# Tuning a minibinder against a bacterial nucleotidyltransferase domain

Target, a bacterial nucleotidyltransferase domain-containing protein: MLDKWARLDRVLQVLRLDLNVRAIAIVGSHARGEARPDSDVDLVILCIEPQALLQAREWIFVAGETSHISREEYGQLVSLRAHYESGFEVEFGIASVSWAGLPVDPGSASVARNGMKVIYDPDDILHSMLESIERK

Starting binder, 72 residues: NILYFSKLMKLIAKLLQEYPGKANEEIEELTYEKVDELAKEVNEEEEEENAEPSSEEYKRKVVDVIMKLLSQ

The two are predicted to dock like this:
Amino acid sequence: MLDKWARLDRVLQVLRLDLNVRAIAIVGSHARGEARPDSDVDLVILCIEPQALLQAREWIFVAGETSHISREEYGQLVSLRAHYESGFEVEFGIASVSWAGLPVDPGSASVARNGMKVIYDPDDILHSMLESIERK
Amino acid sequence: NILYFSKLMKLIAKLLQEYPGKANEEIEELTYEKVDELAKEVNEEEEEENAEPSSEEYKRKVVDVIMKLLSQ
């Protein structure tokens, strides 16, 4: 049986195969090192066309079966919150690459300043955003 | 390019269902054949996007991920 991090890693490996996916980061309490064992995992996933990923939900199930998936919108970011049968929760925050575009949107800067661990960033989109924020 | 990932996910889901725990050479060869077929299908529809899904490096990455998933 896989633990929650191994299950999440399965999804992250698959997402990195999607040419539409240009960056992935962990945000929130896990990125700050403040997470409890039962804390949700919060992700930001940047896409060329986020609707493609939102419509193709099969990648969510690579981490396991879900009891529920809920959708919320936060400005430029759409959150898919997956409630896995194993008992862990992941919030997949999906947005266009413009979410991290320069000059940095105040909402995006707030998320990044509250903790961001860059996992996948082949085009340096997230690193460029973080550098811009730190220069201030 | 966008439809490629949707088709890839359906292939992955099918392979995980049919071959759970079966990360051997025979399944790896089958997996490569399926990934190659998908890349050719996409290649026939447009030329510019053909470069990445049809590249041997990319196809190997896809196969390696699938084999890792099957081994878990």
């Amino acid at each position: 049986m896989l633990d929650k991090w191994a299950r999440l890693d399965r999804v992250l490996q698959v997402l990195r195969l999607d040419l539409n996916v240009r960056a992935i980061a962990i945000v929130g309490s896990h990125a700050r090192g403040e997470a409890r064992p039962d804390s949700d995992v919060d992700l930001v996933i940047l896409c060329i066309e986020p609707q493609a990923l939102l419509q193709a939900r099969e990648w969510i199930f690579v981490a396991g079966e879900t009891s529920h998936i809920s959708r919320e919108e936060y400005g430029q970011l759409v959150s898919l919150r997956a409630h896995y049968e194993s008992g862990f929760e992941v919030e997949f925050g999906i947005a266009s690459v413009s979410w991290a575009g320069l000059p940095v949107d105040p909402g995006s800067a707030s998320v990044a300043r509250n903790g961001m661990k860059v996992i996948y960033d082949p085009d340096d989109i997230l690193h460029s955003m973080l550098e811009s924020i730190e220069r201030k | 390019n966008i439809l490629y990932f949707s088709k890839l996910m359906k292939l992955i889901a099918k392979l995980l269902q049919e071959y759970p725990g079966k990360a051997n050479e025979e399944i790896e060869e089958l997996t490569y054949e399926k990934v190659d077929e998908l890349a050719k299908e996409v290649n026939e529809e447009e030329e510019e996007e053909n470069a990445e899904p049809s590249s041997e490096e990319y196809k190997r990455k896809v196969v390696d991920v699938i084999m890792k998933l099957l081994s878990q």

The site on the target combined a helical stretch bearing Arg10, Gln13, Val14 and Leu17, the loop residues Asp18 and Leu19, and a patch around Ala52, Glu58 and Trp59. The binder met it with helices 1 and 3, the loop before helix 3, and its C-terminus. All structures and outcomes here came from computation, with nothing measured at the bench. Each round was built on and compared with the current lead, initially the starting binder.

## The loop before helix 3

Round 1 tested E49D at the binder's Glu49, a loop residue with no steady target contact. The calculation was indifferent, and the lead stayed. Asp49 made no steady contact either, so shortening the acid probably changed nothing the target could sense.

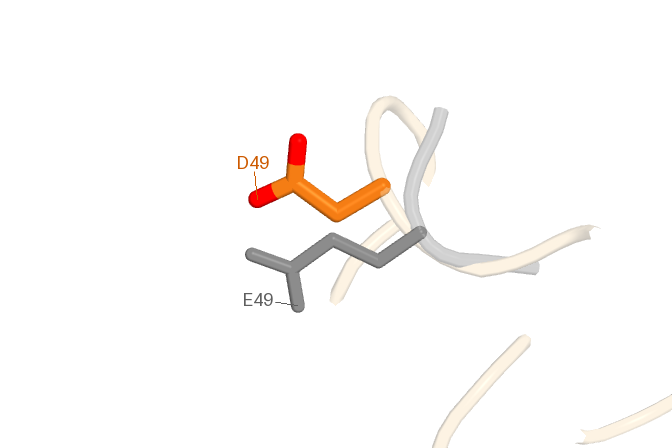
E49D, with no target residue near enough to draw; close-ups show the old side chain in gray, the new in orange and target residues in blue. Throughout, dashed lines are the polar contacts of just the one model drawn; some don't hold up in repeat predictions, and the text doesn't count them.

Round 2 made P53F in the same loop, where Pro53 packed against the target's Leu19. It was neither favored nor disfavored, and was left behind. Phe53 only grazed Leu19, so its large ring apparently added little useful packing.

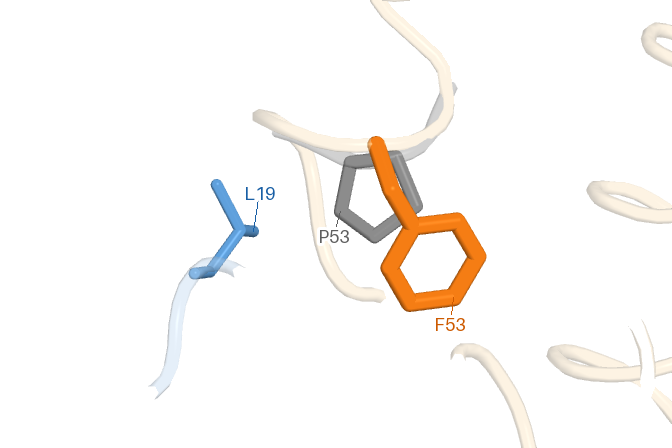
P53F beside the target's Leu19.

## The two ends of the binder and the loop

Round 3 combined F5L/Q72H. Phe5, in helix 1, lay against the target's Val14, Asp18 and Trp59, while the terminal Gln72 touched the target's Leu2 and hydrogen-bonded to its Arg10. The calculation strongly disfavored the pair. No reliable bound arrangement emerged, and this round could not divide the blame.

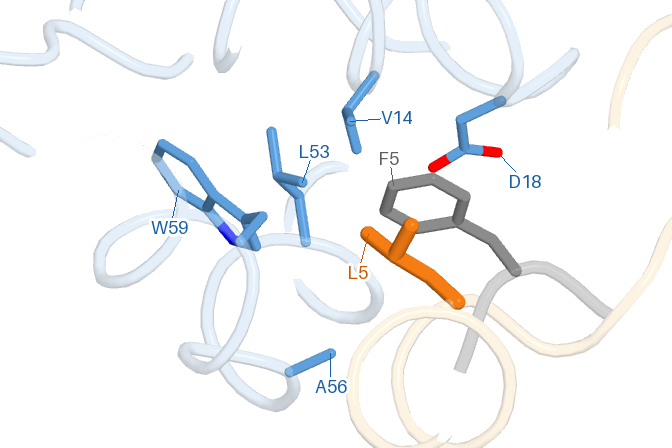
F5L among the target's Val14, Asp18 and Trp59.

Round 4 changed that terminal glutamine alone, with Q72V. This was disfavored. Val72 kept no steady contact, probably because a short hydrocarbon side chain lacks glutamine's reach and cannot hydrogen-bond to the target's Arg10.

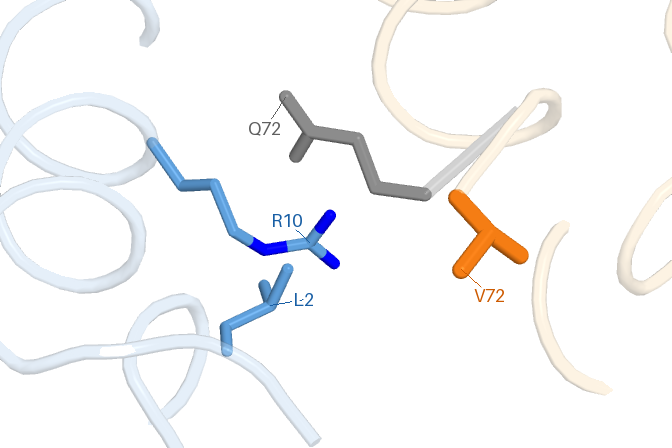
Q72V with the target's Leu2 and Arg10.

In round 5 came L16V/E52N. Leu16 of helix 1 just brushed the target's Arg10, and the loop's Glu52 rested on its Leu19. The calculation disfavored the combination. Val16 still brushed Arg10, while the shorter Asn52 lost Leu19. That loss was a plausible cost, though neither mutation was tested alone.

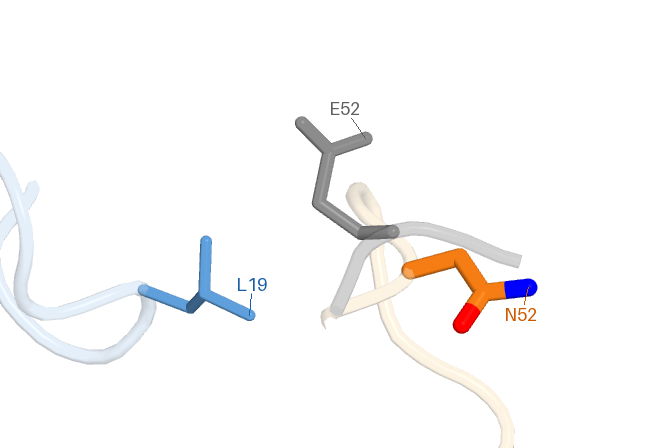
E52N near the target's Leu19.

## The helical face around the target's Val14 and Leu17

Round 6 introduced M9R/Y58M. The binder's Met9 packed on the target's Val14, Glu58 and Trp59. Its Tyr58, in helix 3, packed on the target's Leu19 and hydrogen-bonded to the backbone of Leu17. This variant was heavily disfavored and could not be placed with confidence. Putting a charge against a largely nonpolar patch or removing the tyrosine hydroxyl could each have been responsible.

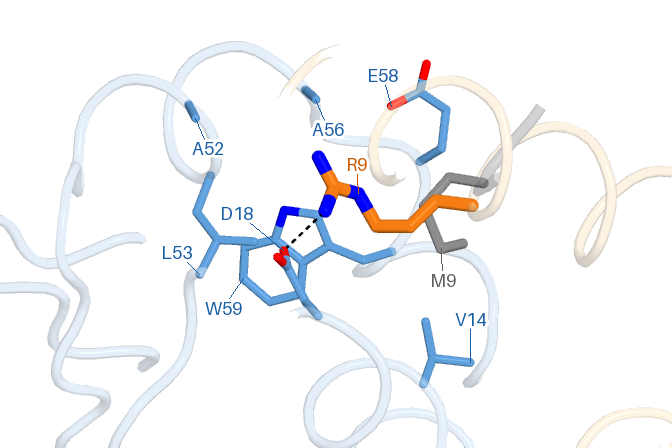
M9R amid the target's Val14, Glu58 and Trp59.

Round 7 tried V65L in helix 3, where Val65 sat on the target's Gln13 and Leu17. The calculation came down strongly against it. Leu65 kept both partners and reached Val14, and the binder's Lys10 picked up the target's Glu58, but Gln72 stopped packing on Arg10. The extra bulk may have shifted a snug helix: touching more residues need not mean fitting better.

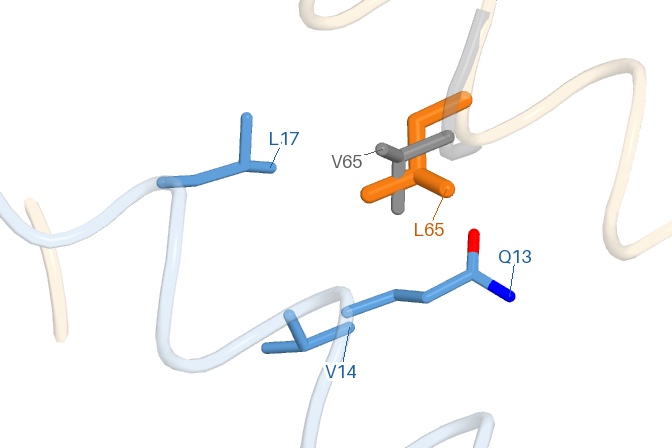
V65L against the target's Gln13, Val14 and Leu17.

Round 8 isolated F5L, replacing the ring that contacted the target's Val14, Asp18 and Trp59. It was strongly disfavored. Leu5 retained only Asp18, and the distant Gln72 let go of the target's Leu2. Leucine is hydrophobic too, but evidently could not span Val14 and Trp59 as the broad ring had. This mutation could by itself account for round 3.

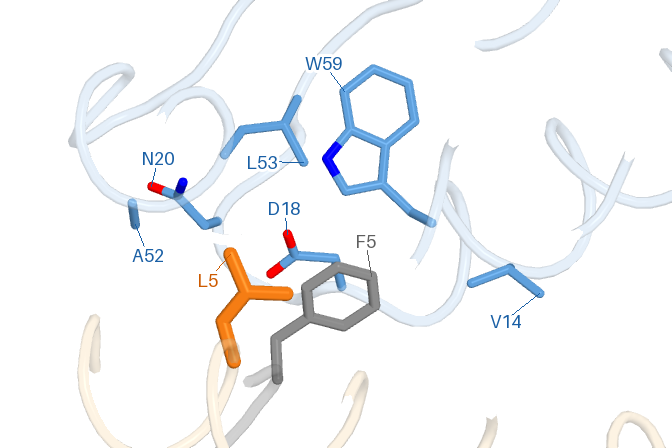
F5L with the target's Val14, Asp18 and Trp59.

Round 9 paired I2M/F5L, changing that same ring along with Ile2, which lay on the target's Glu49 and Ala52. The pair was sharply disfavored. Met2 touched the target's Ala52 and Gln55, and Leu5 its Asp18 and Ala56, while the binder's Leu8, Pro53 and Gln72 each lost a contact. Methionine apparently could not make up for the missing ring.

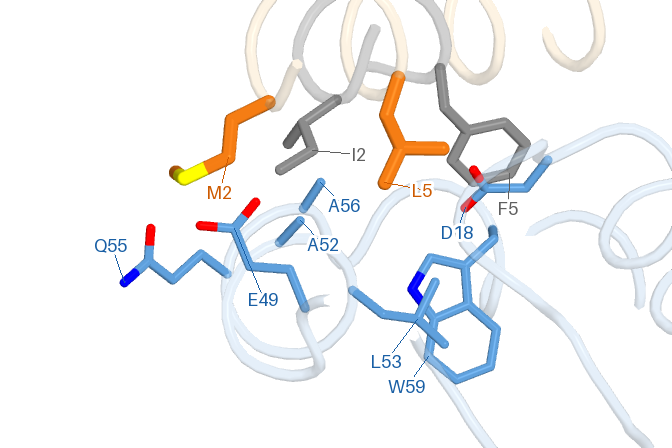
I2M/F5L near the target's Asp18, Ala52, Gln55, Ala56 and Trp59.

## Along helix 3

Round 10 made L69K. Leu69 packed on the target's Arg10 and Val62, and also formed a backbone hydrogen bond with Arg10. The calculation strongly disfavored lysine and gave no dependable model of the complex. A positive charge was probably unwelcome beside an arginine, in a space that had suited a compact nonpolar group.

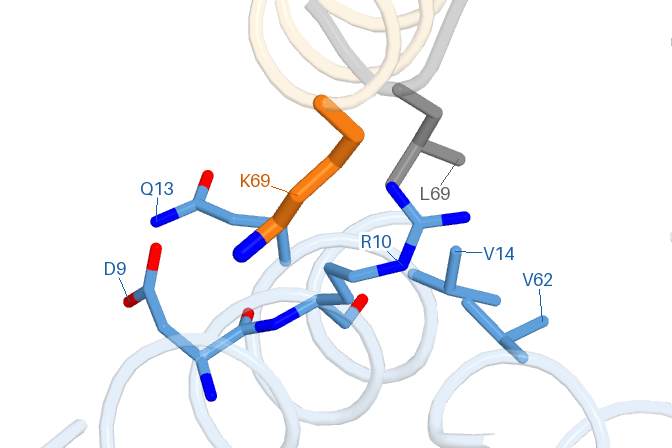
L69K laid onto the earlier design's pose, near the target's Arg10 and Val62.

Round 11 put Y58H at the tyrosine that engaged the target's Leu17 backbone and Leu19. Histidine was disfavored. It scarcely touched Leu17, and the binder's Leu8, Met9 and Gln72 also shed contacts. The smaller ring likely could not reach far enough to replace tyrosine's hydrogen bond and packing.

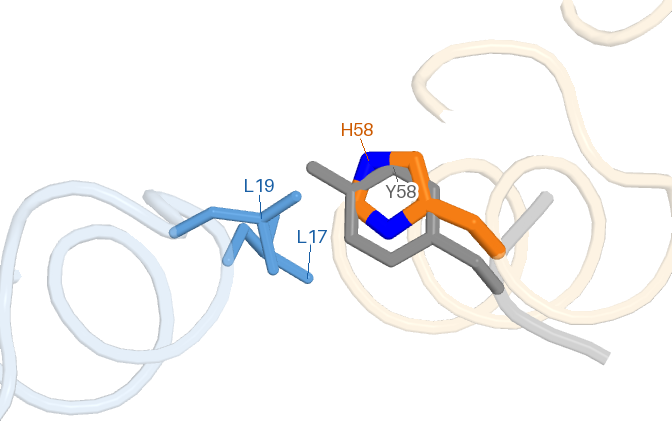
Y58H beside the target's Leu17 and Leu19.

Round 12 joined N1Y/L69Y. Asn1 had only a glancing contact with the target's Leu19, and Leu69 lay against its Arg10 and Val62. The result was strongly disfavored, with no trustworthy placement. Tyrosine may have been too bulky at position 69, though N1Y could have contributed.

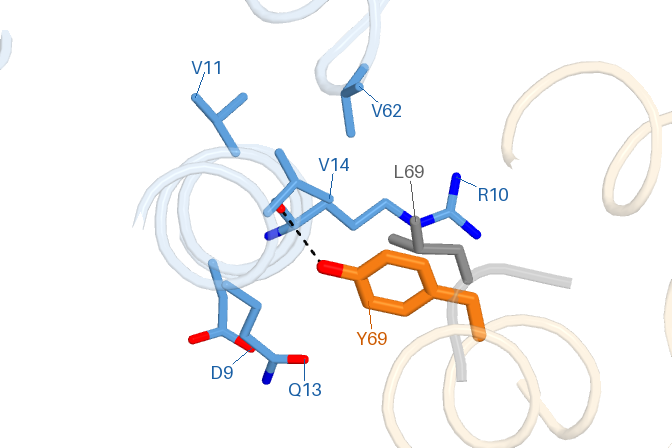
L69Y near the target's Arg10, Gln13 and Val62.

## Contacts around the target's Trp59 and Arg10

Round 13 brought M9V/L16E to helix 1, where Met9 touched the target's Val14, Glu58 and Trp59, and Leu16 skimmed Arg10. The calculation favored this variant, which became the current lead. Glu16 formed a salt bridge with Arg10. Val9 kept Glu58 and Trp59 but gave up Val14, which the binder's Ile12 now touched, and Phe5 gained the target's Leu15. Both the charge pairing and a closer seating of the helix may have helped, but their shares were not separated.

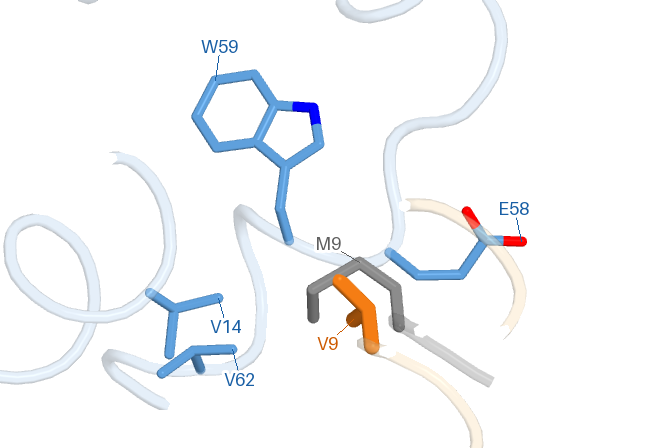
M9V among the target's Val14, Glu58, Trp59 and Val62.

Round 14 added V62M/Q72R to this lead. The binder's Val62 packed on the target's Leu17, and Gln72 held its Leu2 and Arg10. The calculation strongly disfavored the pair and found no convincing bound pose. Methionine might have crowded Leu17, or Arg72 might have repelled Arg10.

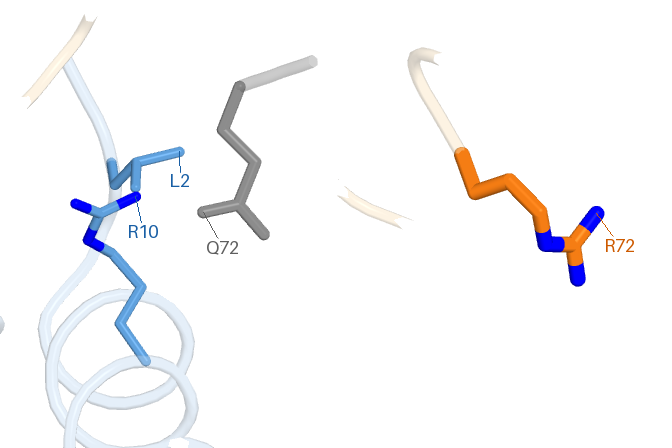
Q72R laid onto the earlier design's pose, with the target's Leu2 and Arg10.

## The edge near the target's Leu17 and Leu19

Round 15 tested P53I at the loop proline that rested on the target's Leu19. It was favored, and joined M9V/L16E in the current lead. Yet Ile53 made only faint contact with Leu19, as phenylalanine had, and the binder's Lys68 lost its packing on the target's Gln13. The contacts did not explain the gain.

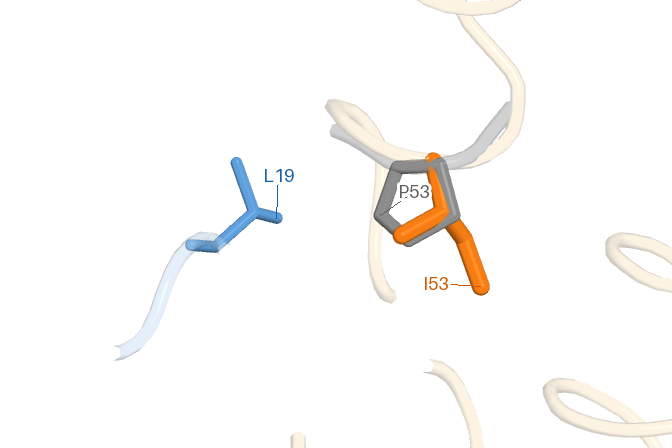
P53I beside the target's Leu19.

Round 16 repeated E49D on the updated lead, whose Glu49 still had no steady partner. The calculation showed no real preference, and the lead stood. Asp49 again stayed clear of the target.

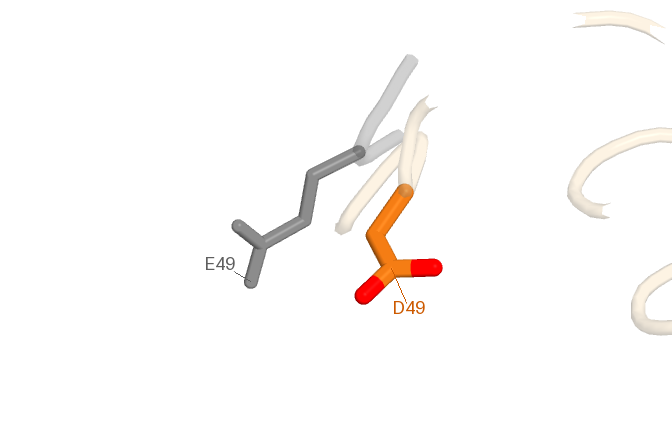
E49D, with no target residue close enough to draw.

Round 17 made S55A at a loop serine without steady target contact. It was disfavored. Ala55 was equally detached, but the binder's Glu52 lost the target's Leu19. Serines just before a helix often cap it, so the hydroxyl may have helped hold this loop in place.

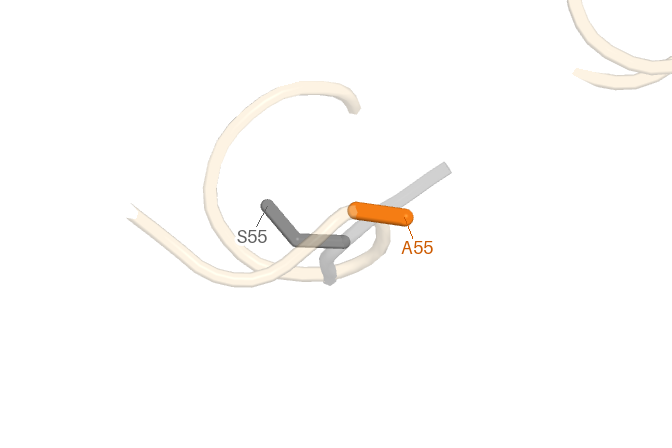
S55A, with no target residue within drawing range.

Round 18 tried K61R in helix 3, where Lys61 by now only brushed the target's Leu17. The calculation rated it about level, leaving the lead unchanged. Arg61 brushed Leu17 too, and although Leu69 lost its backbone hydrogen bond to the target's Arg10, either long basic side chain seemed acceptable at this edge.

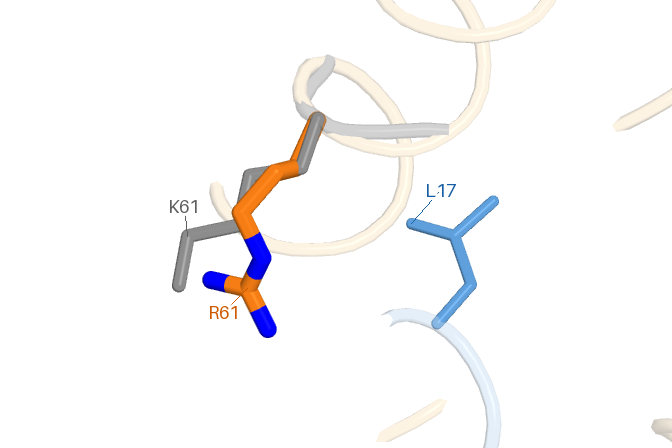
K61R near the target's Leu17.

## What this target wants from a binder

The best design carried M9V/L16E/P53I. The calculation strongly favored it over the start and modelled its interface with confidence.

Final binder: NILYFSKLVKLIAKLEQEYPGKANEEIEELTYEKVDELAKEVNEEEEEENAEISSEEYKRKVVDVIMKLLSQ

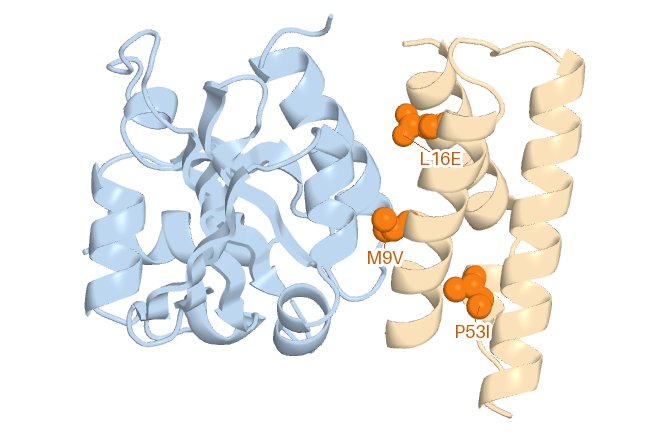
The final complex, with the target in pale blue, the binder in pale orange and the side chains changed from the start as orange spheres.

On helix 1, the predictions favor the broad ring of Phe5 across the target's Val14, Leu15 and Trp59. They also favor, as a pair, a compact Val9 beside the target's Trp59 and an acidic Glu16 facing its Arg10. On helix 3, they favor Tyr58 for reaching the target's Leu17 backbone and Leu19, a small Val65 against its Gln13 and Leu17, and a nonpolar Leu69 beside its Arg10, with Gln72 supplying a neutral hydrogen-bonding partner for that arginine. In the loop, they favor keeping Ser55 and, for unclear reasons, placing isoleucine at position 53, while positions 49 and 61 tolerate like-for-like swaps.

The changes to avoid, by these predictions, are smaller side chains at binder positions 5, 58 and 72, extra bulk at 65, and positive charge near the target's Arg10.